Q: The target is a group-specific protein from the Bacillus cereus group.

Target sequence: MTKRMQGTQVIVEGKPSHIRYLPQDDTYEFALEFYHSSWQTVYVNQIPVSIHAWVLLLPKQWEALMKQIEKSGDTLEHANELTIKGWRIKHISATKVIFVPSDIVYHAAQKI

Starting nanobody: QVQLQESGGGLVQPGGSLRLSCAASGFTFSKSDMYWVRQAPEKGLEWVSTILGDDDDTYYKDSVKGRFTVSRDNAKNTLYLQMNSLKPEDAAQYYCATFLIRGVRSTKYRGQGTQVTVSS

In silico complex, binder last:
């Protein structure tokens, strides 16, 4: 029995570098941008890569993320690290990946 | 306080040009994404153009590509929209706008607008 592959997986770990409002896009109102840096790691098929990532958020995904941050007591301005995973690639090149997440996990700030 | 003040609107014939300006204050202009939006009578707000903070990448609504150019002067905290080859369908109140985040809240700001009228 042959197992079907899901194509390219992207994982992003870290704090977003920018939060963009996308008034030109009726489907994805907000995007999280992650620059390649010591603060963010981007993986393509489990291999770390030195590229930027744009994570396109549906309104419900944005609202869910806001609820997670609020429940933790953090603010978006001082938000901590995220782990974001998805397989819906909108664009991929040597310098950038743009994808739609399937999972967003917020990691509350550690006090120490 | 965030302030956005548009200017440069007016009456122009089809095929003419106008340059809109937007004076900005109360936020870090050079790091902020800026937008031009417009509203014709009895219509909703329509996005026209975006210029990103820091890298100045630009984006345009398809119907204005090649005719409109968005730019900014960070030393003067001023956003511009050069509008060439104007058409009657471009007639609208034009607003500059920005999107800022404080805490868990995000707020969209826009100015009071400047009127562009295109008459044959």
């Amino acid at each position: 029995m042959t197992k079907r592959m899901q194509g390219t997986q992207v994982i992003v770990e870290g704090k977003p570098s920018h939060i963009r409002y996308l008034p030109q896009d009726d489907t994805y109102e907000f995007a999280l941008e992650f620059y390649h840096s010591s603060w963010q790691t981007v993986y393509v098929n489990q291999i770390p890569v030195s590229i930027h990532a744009w994570v396109l958020l549906l309104p419900k995904q944005w609202e869910a993320l806001m609820k997670q941050i609020e429940k933790s007591g953090d603010t978006l301005e001082h938000a901590n690290e995220l782990t974001i995973k998805g397989w819906r690639i909108k664009h991929i090149s040597a310098t950038k990946v743009i994808f739609v997440p399937s999972d967003i996990v917020y990691h509350a700030a550690q006090k120490i | 306080q965030v302030q956005l003040q548009e200017s440069g609107g007016g009456l122009v014939q089809p095929g003419g040009s106008l340059r809109l300006s937007c004076a900005a204050s109360g936020f870090t202009f050079s790091k902020s994404d800026m937008y031009w939006v417009r509203q014709a009578p009895e219509k909703g707000l329509e996005w026209v153009s975006t210029i990103l903070g820091d890298d100045d990448d630009t984006y345009y609504k398809d119907s204005v590509k090649g005719r409109f150019t968005v730019s900014r002067d960070n030393a003067k905290n001023t956003l511009y929209l050069q509008m060439n080859s104007l058409k009657p369908e471009d007639a609208a109140q034009y607003y500059c706008a920005t999107f800022l985040i404080r805490g868990v809240r995000s707020t969209k700001y826009r100015g009071q607008g400047t009127q562009v009228t295109v008459s044959s």

A: All structures and binding effects here are predictions, not measurements, and may be mistaken.

Q: Numbering each chain sequentially, the first step changes the binder's Gly53 to Ala in CDR2 and Ile101 to Thr in CDR3. Gly53 grazes target Arg20, and Ile101 rests on target Ile19 and Leu76. What happens?

A: Predicted affinity decreases, so the starting design remains the reference. No reliable pose emerges. Threonine may cover that hydrophobic patch less well, but either edit could be responsible.

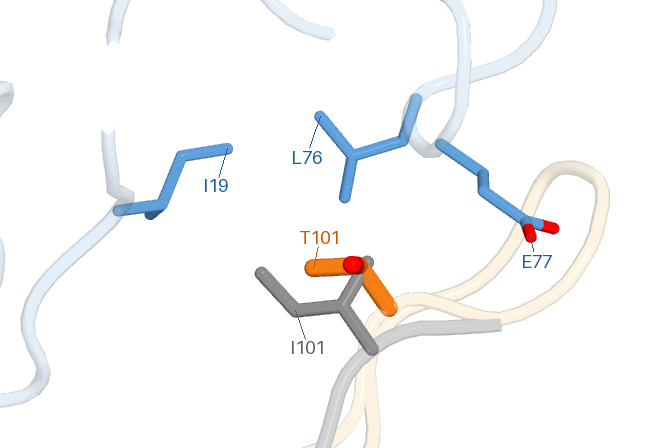
Ile101 to Thr, with the old side chain gray, the new one orange, and target Ile19, Leu76 and Glu77 blue. In every panel, a dashed line is a polar contact in that particular model; the text goes by what most predictions agree on, which may be fewer bonds.

Q: What about Leu52 to Glu in CDR2 with Lys108 to Trp in CDR3? Leu52 lies against target Arg20, while Lys108 touches target Tyr21 and forms a salt bridge with Glu29.

A: The variant is a far poorer predicted binder and cannot be placed with confidence. It gives up a hydrophobic side chain and a charge pair together, and both may matter.

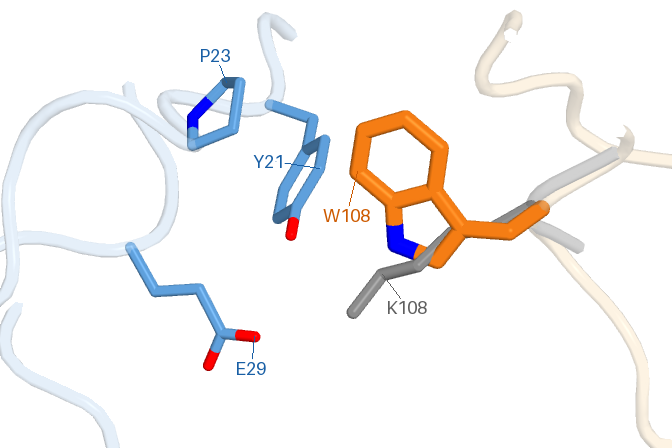
Lys108 to Trp, overlaid on the reference pose, with target Tyr21, Pro23 and Glu29.

Q: In CDR3, Phe99 contacts target Tyr21 and Phe30, and the Gly103 backbone hydrogen-bonds to target Leu76 and Glu77. How do Phe99 to Leu and Gly103 to Val fare?

A: Computed binding goes down, and the pose is uncertain. Branched valine may resist a backbone shape that glycine adopts easily, though its effect is not isolated.

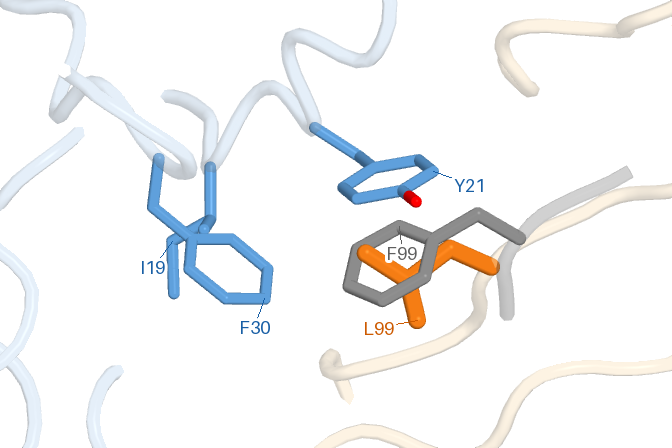
Phe99 to Leu beside target Ile19, Tyr21 and Phe30.

Q: Next in CDR3 are Ile101 to Tyr and Arg105 to Ser. Ile101 sits on target Ile19 and Leu76, while Arg105 has no lasting contact.

A: Predicted affinity increases, and this becomes the reference. Tyr101 keeps both contacts, reaches target Glu77 and hydrogen-bonds to the Ile19 backbone. Ser105 only brushes target Leu76. The tyrosine seems the likelier contributor, but removing the arginine could also help.

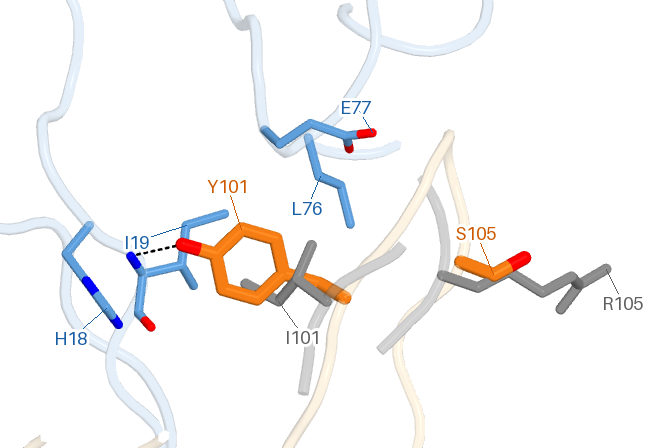
Ile101 to Tyr and Arg105 to Ser, with target His18, Ile19, Leu76 and Glu77.

Q: And Phe99 to Tyr with Gly103 to Asn? Phe99 meets target Tyr21 and Phe30, and Gly103 bonds through its backbone to target Leu76 and Glu77.

A: This is predicted to bind far worse. Tyr99 keeps only Tyr21, and Asn103 makes no stable contact. Binder Thr50 gains a hydrogen bond to target Gln24, but the binder's Tyr101 hydrogen bond and Lys108 salt bridge disappear, suggesting that CDR3 is displaced.

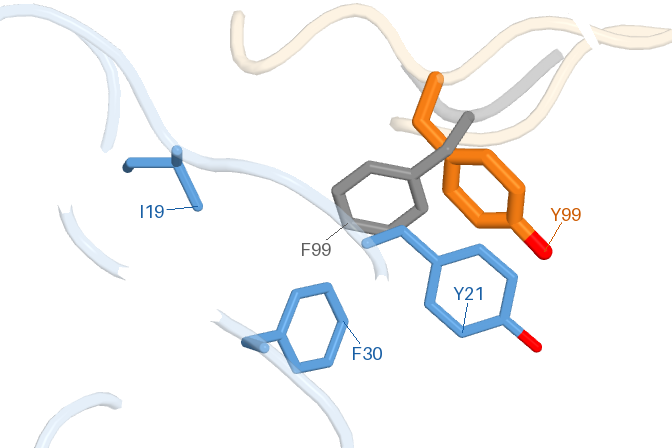
Phe99 to Tyr near target Ile19, Tyr21 and Phe30.

Q: What does Gly103 to Lys do alone, given the glycine's backbone bonds to target Leu76 and Glu77?

A: Computed binding goes down sharply. Lys103 merely skims Leu76 and both bonds are gone, although binder Asp54 gains a salt bridge to target Arg20. The loop probably needs glycine's small size or flexibility to bring its backbone close.

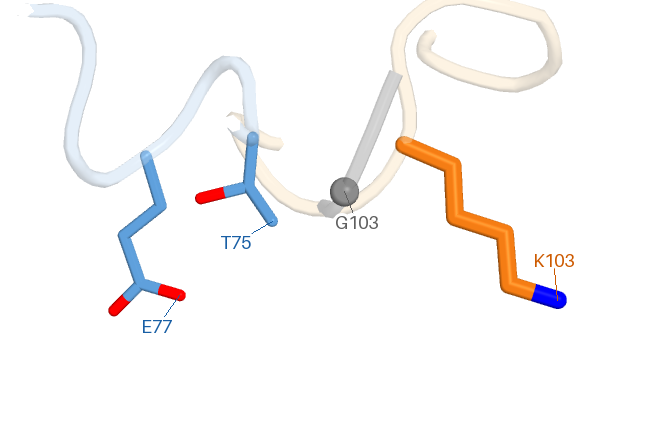
Gly103 to Lys with target Thr75 and Glu77.

Q: Binder Leu52 touches target Arg20 and Trp54 in the reference. What about Leu52 to Val?

A: Predicted affinity decreases greatly, with no dependable pose. Valine is also hydrophobic, but it is shorter and branches nearer the backbone, so leucine's reach may be what counts.

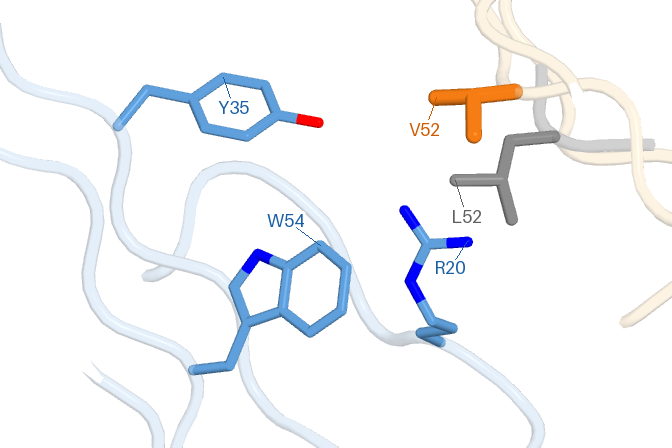
Leu52 to Val with the target's Arg20, Tyr35 and Trp54.

Q: The next step pairs Tyr101 to Glu with Ser105 to Phe. Tyr101 engages target Ile19, Leu76 and Glu77, and Ser105 just reaches Leu76.

A: It is a much poorer predicted binder. Glu101 retains the contact and hydrogen bond with Ile19 but loses Leu76 and Glu77, while Phe105 settles on target Glu70. The hydrogen bond seems insufficient by itself, and a carboxylate may be unwelcome near acidic Glu77, though Phe105 could share the blame.

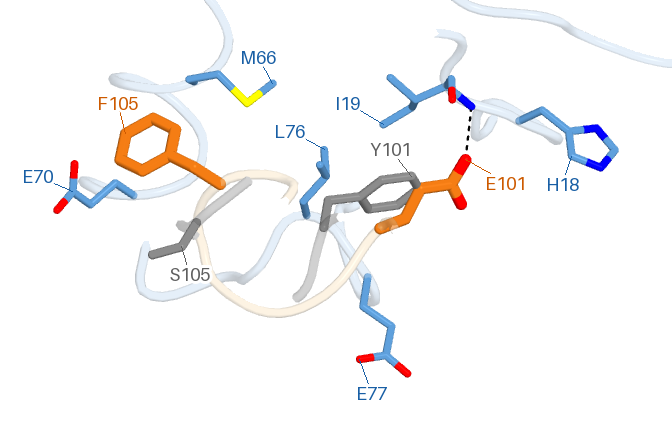
Tyr101 to Glu and Ser105 to Phe among target His18, Ile19, Met66, Glu70, Leu76 and Glu77.

Q: How about Tyr101 to Ile with Arg102 to Leu? Besides its packing, Tyr101 bonds to the target's Ile19 backbone, and Arg102 grazes target Glu77.

A: The pair is predicted to bind worse. Ile101 touches the same residues without the hydrogen bond, and Leu102 stays peripheral. Binder Leu52 loses its contacts and Gly103 its bond to target Leu76, so the nanobody may sit differently.

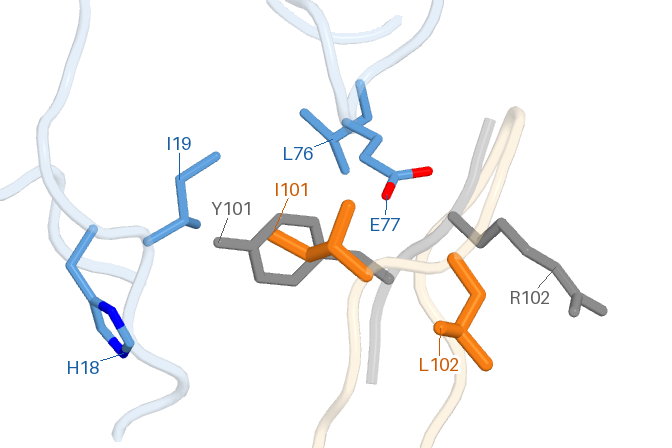
Tyr101 to Ile and Arg102 to Leu, with target His18, Ile19, Leu76 and Glu77.

Q: What of Phe99 to Met, where the ring lies against target Tyr21 and Phe30?

A: Predicted affinity is essentially unchanged, and the reference stays. Met99 keeps both contacts, suggesting that an aromatic ring is unnecessary. Nearby, binder Tyr101 gains target Phe30 but loses its hydrogen bond, and Lys108 loses its salt bridge.

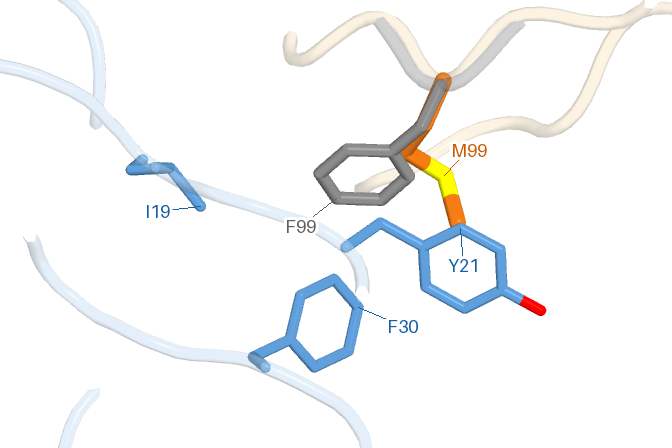
Phe99 to Met beside target Ile19, Tyr21 and Phe30.

Q: Then come Tyr101 to Phe and Gly103 to Asp. The old residues hydrogen-bond to the target, Tyr101 with Ile19 and Gly103 with Leu76 and Glu77.

A: Computed binding goes down steeply. Phe101 packs against target Ile19, Trp62 and Leu76, but Asp103 has no steady partner. Given the lysine result, losing glycine is a plausible cause, though the missing hydroxyl may contribute.

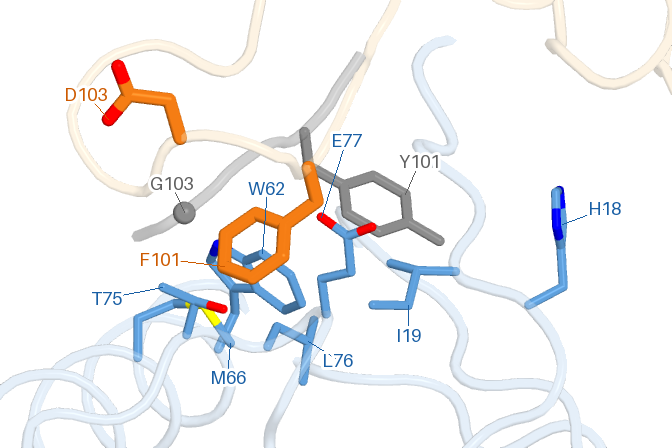
Tyr101 to Phe and Gly103 to Asp, with target residues including Ile19, Trp62, Leu76 and Glu77.

Q: Asp33 in CDR1 forms a salt bridge with target Arg20, and Val104 in CDR3 touches target Glu70. What follows from Asp33 to Gln and Val104 to Tyr?

A: The result is a far poorer predicted binder with no trustworthy pose. Neutral glutamine cannot replace the charge pair, and tyrosine may crowd the target helix bearing Glu70.

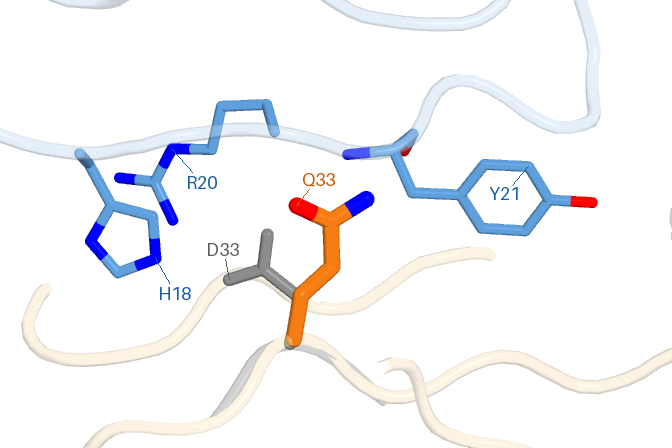
Asp33 to Gln, overlaid on the reference pose, with target His18, Arg20 and Tyr21.

Q: And Gly53 to Pro with Tyr101 to Ile? Gly53 lightly touches target Arg20, and Tyr101 covers target Ile19, Leu76 and Glu77.

A: Predicted affinity decreases greatly, and the placement is unresolved. Isoleucine lacks tyrosine's ring and hydroxyl, while proline may distort CDR2. Their effects cannot be separated.

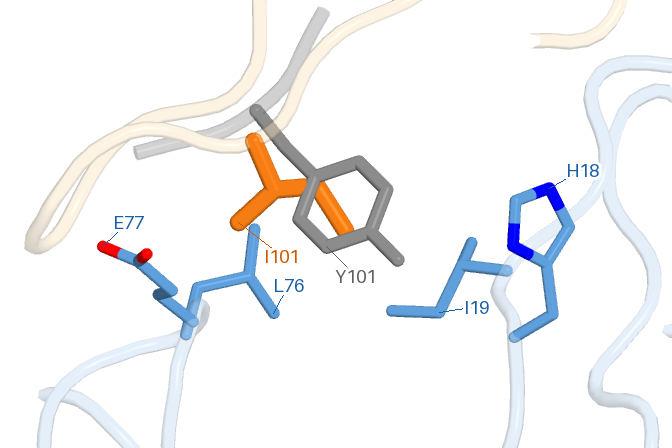
Tyr101 to Ile near target His18, Ile19, Leu76 and Glu77.

Q: What does Phe99 to Val do at the contact with target Tyr21 and Phe30?

A: Computed binding goes up, making this the reference. Val99 touches only Tyr21, while binder Tyr101 takes up Phe30 and Val104 reaches target Met66. The smaller residue may let CDR3 settle better. However, Tyr101 loses its bond to target Ile19 and its Glu77 contact, and Gly103 its bond to Glu77, so the contacts explain the gain only partly.

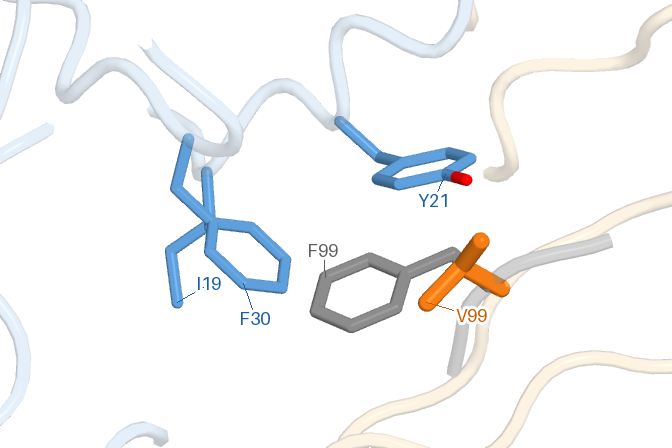
Phe99 to Val with target Ile19, Tyr21 and Phe30.

Q: Next is Asp33 to Phe alone. The aspartate lies against target Arg20 and pairs with its charge.

A: This is predicted to bind much worse, and no convincing pose appears. A bulky neutral ring probably cannot stand in for that salt bridge.

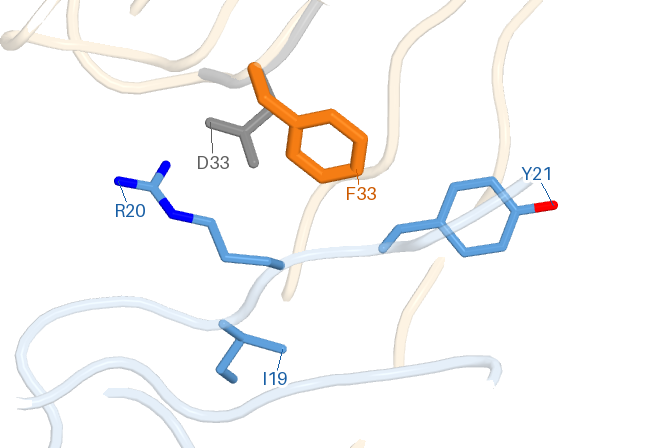
Asp33 to Phe, overlaid on the reference pose, with target Ile19, Arg20 and Tyr21.

Q: What about Asp33 to Leu with Ser106 to Tyr? Asp33 pairs with target Arg20, and Ser106 in CDR3 rests on target Phe30.

A: Computed binding goes far down, without a reliable pose. The lost charge is again a likely cause, though tyrosine may also be too large beside Phe30.

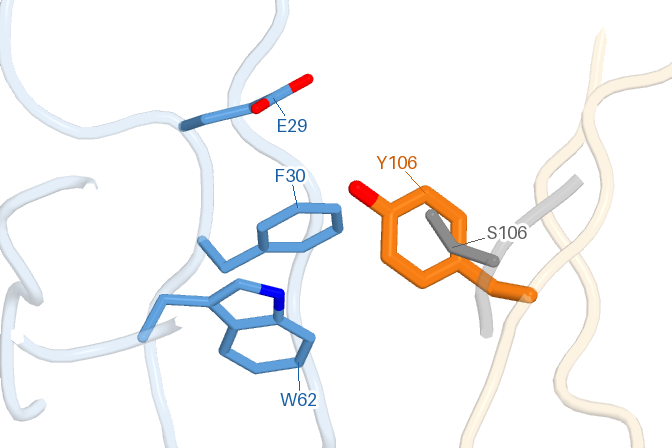
Ser106 to Tyr, overlaid on the reference pose, with target Glu29, Phe30 and Trp62.

Q: In CDR2, Gly53 grazes target His18 and Arg20, while Asp54 touches and hydrogen-bonds to His18. How do Gly53 to Thr and Asp54 to Pro fare?

A: The variant is a better predicted binder and becomes the reference. The Thr53 backbone hydrogen-bonds to Arg20, Pro54 only brushes His18, and binder Asp55 no longer sits near the like charge of target Glu33. A stiffer loop with less repulsion could explain this, but neither edit can be credited alone.

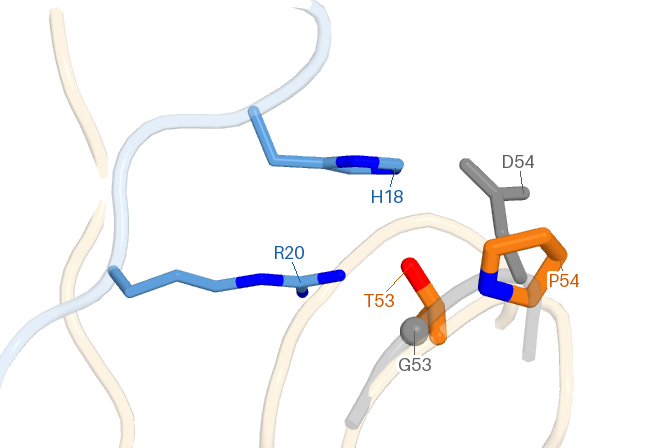
Gly53 to Thr and Asp54 to Pro beside target His18 and Arg20.

Q: And Tyr35 to Asp with Val99 to Leu? The binder's Tyr35, in CDR1, lies on target Tyr21 and Pro23 and hydrogen-bonds to the Tyr21 backbone. Val99 also touches Tyr21.

A: Predicted affinity decreases sharply, and the pose is uncertain. Aspartate is probably too short and polar to do tyrosine's work, though Leu99 may add to the loss.

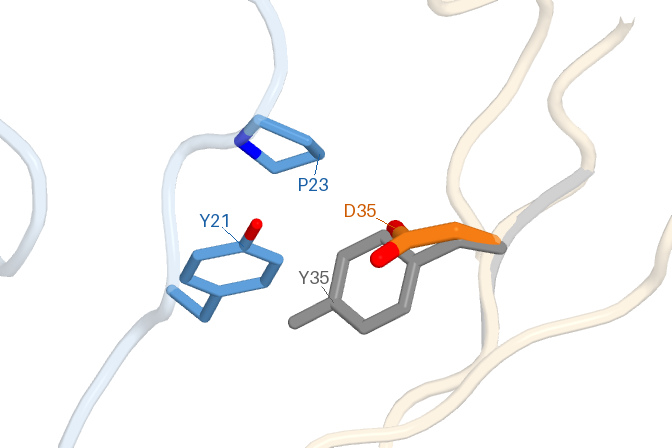
Binder Tyr35 to Asp, overlaid on the reference pose, with target Tyr21 and Pro23.

Q: Which design ranks highest overall?

A: The one carrying Gly53 to Thr, Asp54 to Pro, Phe99 to Val, Ile101 to Tyr and Arg105 to Ser. It is predicted to bind far better than the start, with a confidently modelled interface.

Its sequence: QVQLQESGGGLVQPGGSLRLSCAASGFTFSKSDMYWVRQAPEKGLEWVSTILTPDDDTYYKDSVKGRFTVSRDNAKNTLYLQMNSLKPEDAAQYYCATVLYRGVSSTKYRGQGTQVTVSS

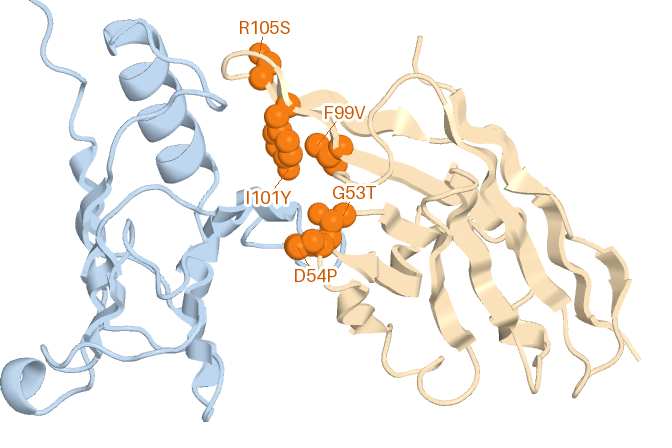
The whole final complex, with the target pale blue, the binder pale orange and side chains that differ from the start as orange spheres.

Q: What does this target want from a binder?

A: Around target Arg20, the predictions favor an acidic Asp33, the hydrophobic reach of Leu52, and the Thr53 and Pro54 pair. Along target Tyr21 to Gln24, the modelled interface rests on the binder's aromatic Tyr35 and framework Trp47, with Lys108 pairing with target Glu29.

In CDR3, they favor a compact hydrophobic Val99 beside a broad Tyr101 covering target Ile19, Phe30 and Leu76. Gly103 allows a backbone bond to target Leu76, and the modest hydrophobic Val104 meets the target helix at Met66, Ile69 and Glu70.

They argue against neutralizing Asp33, shortening Leu52 or giving position 103 a side chain. Less certainly, since these edits come paired with others, they also disfavor acids at binder positions 35 and 101 and large rings at 104, 106 and 108.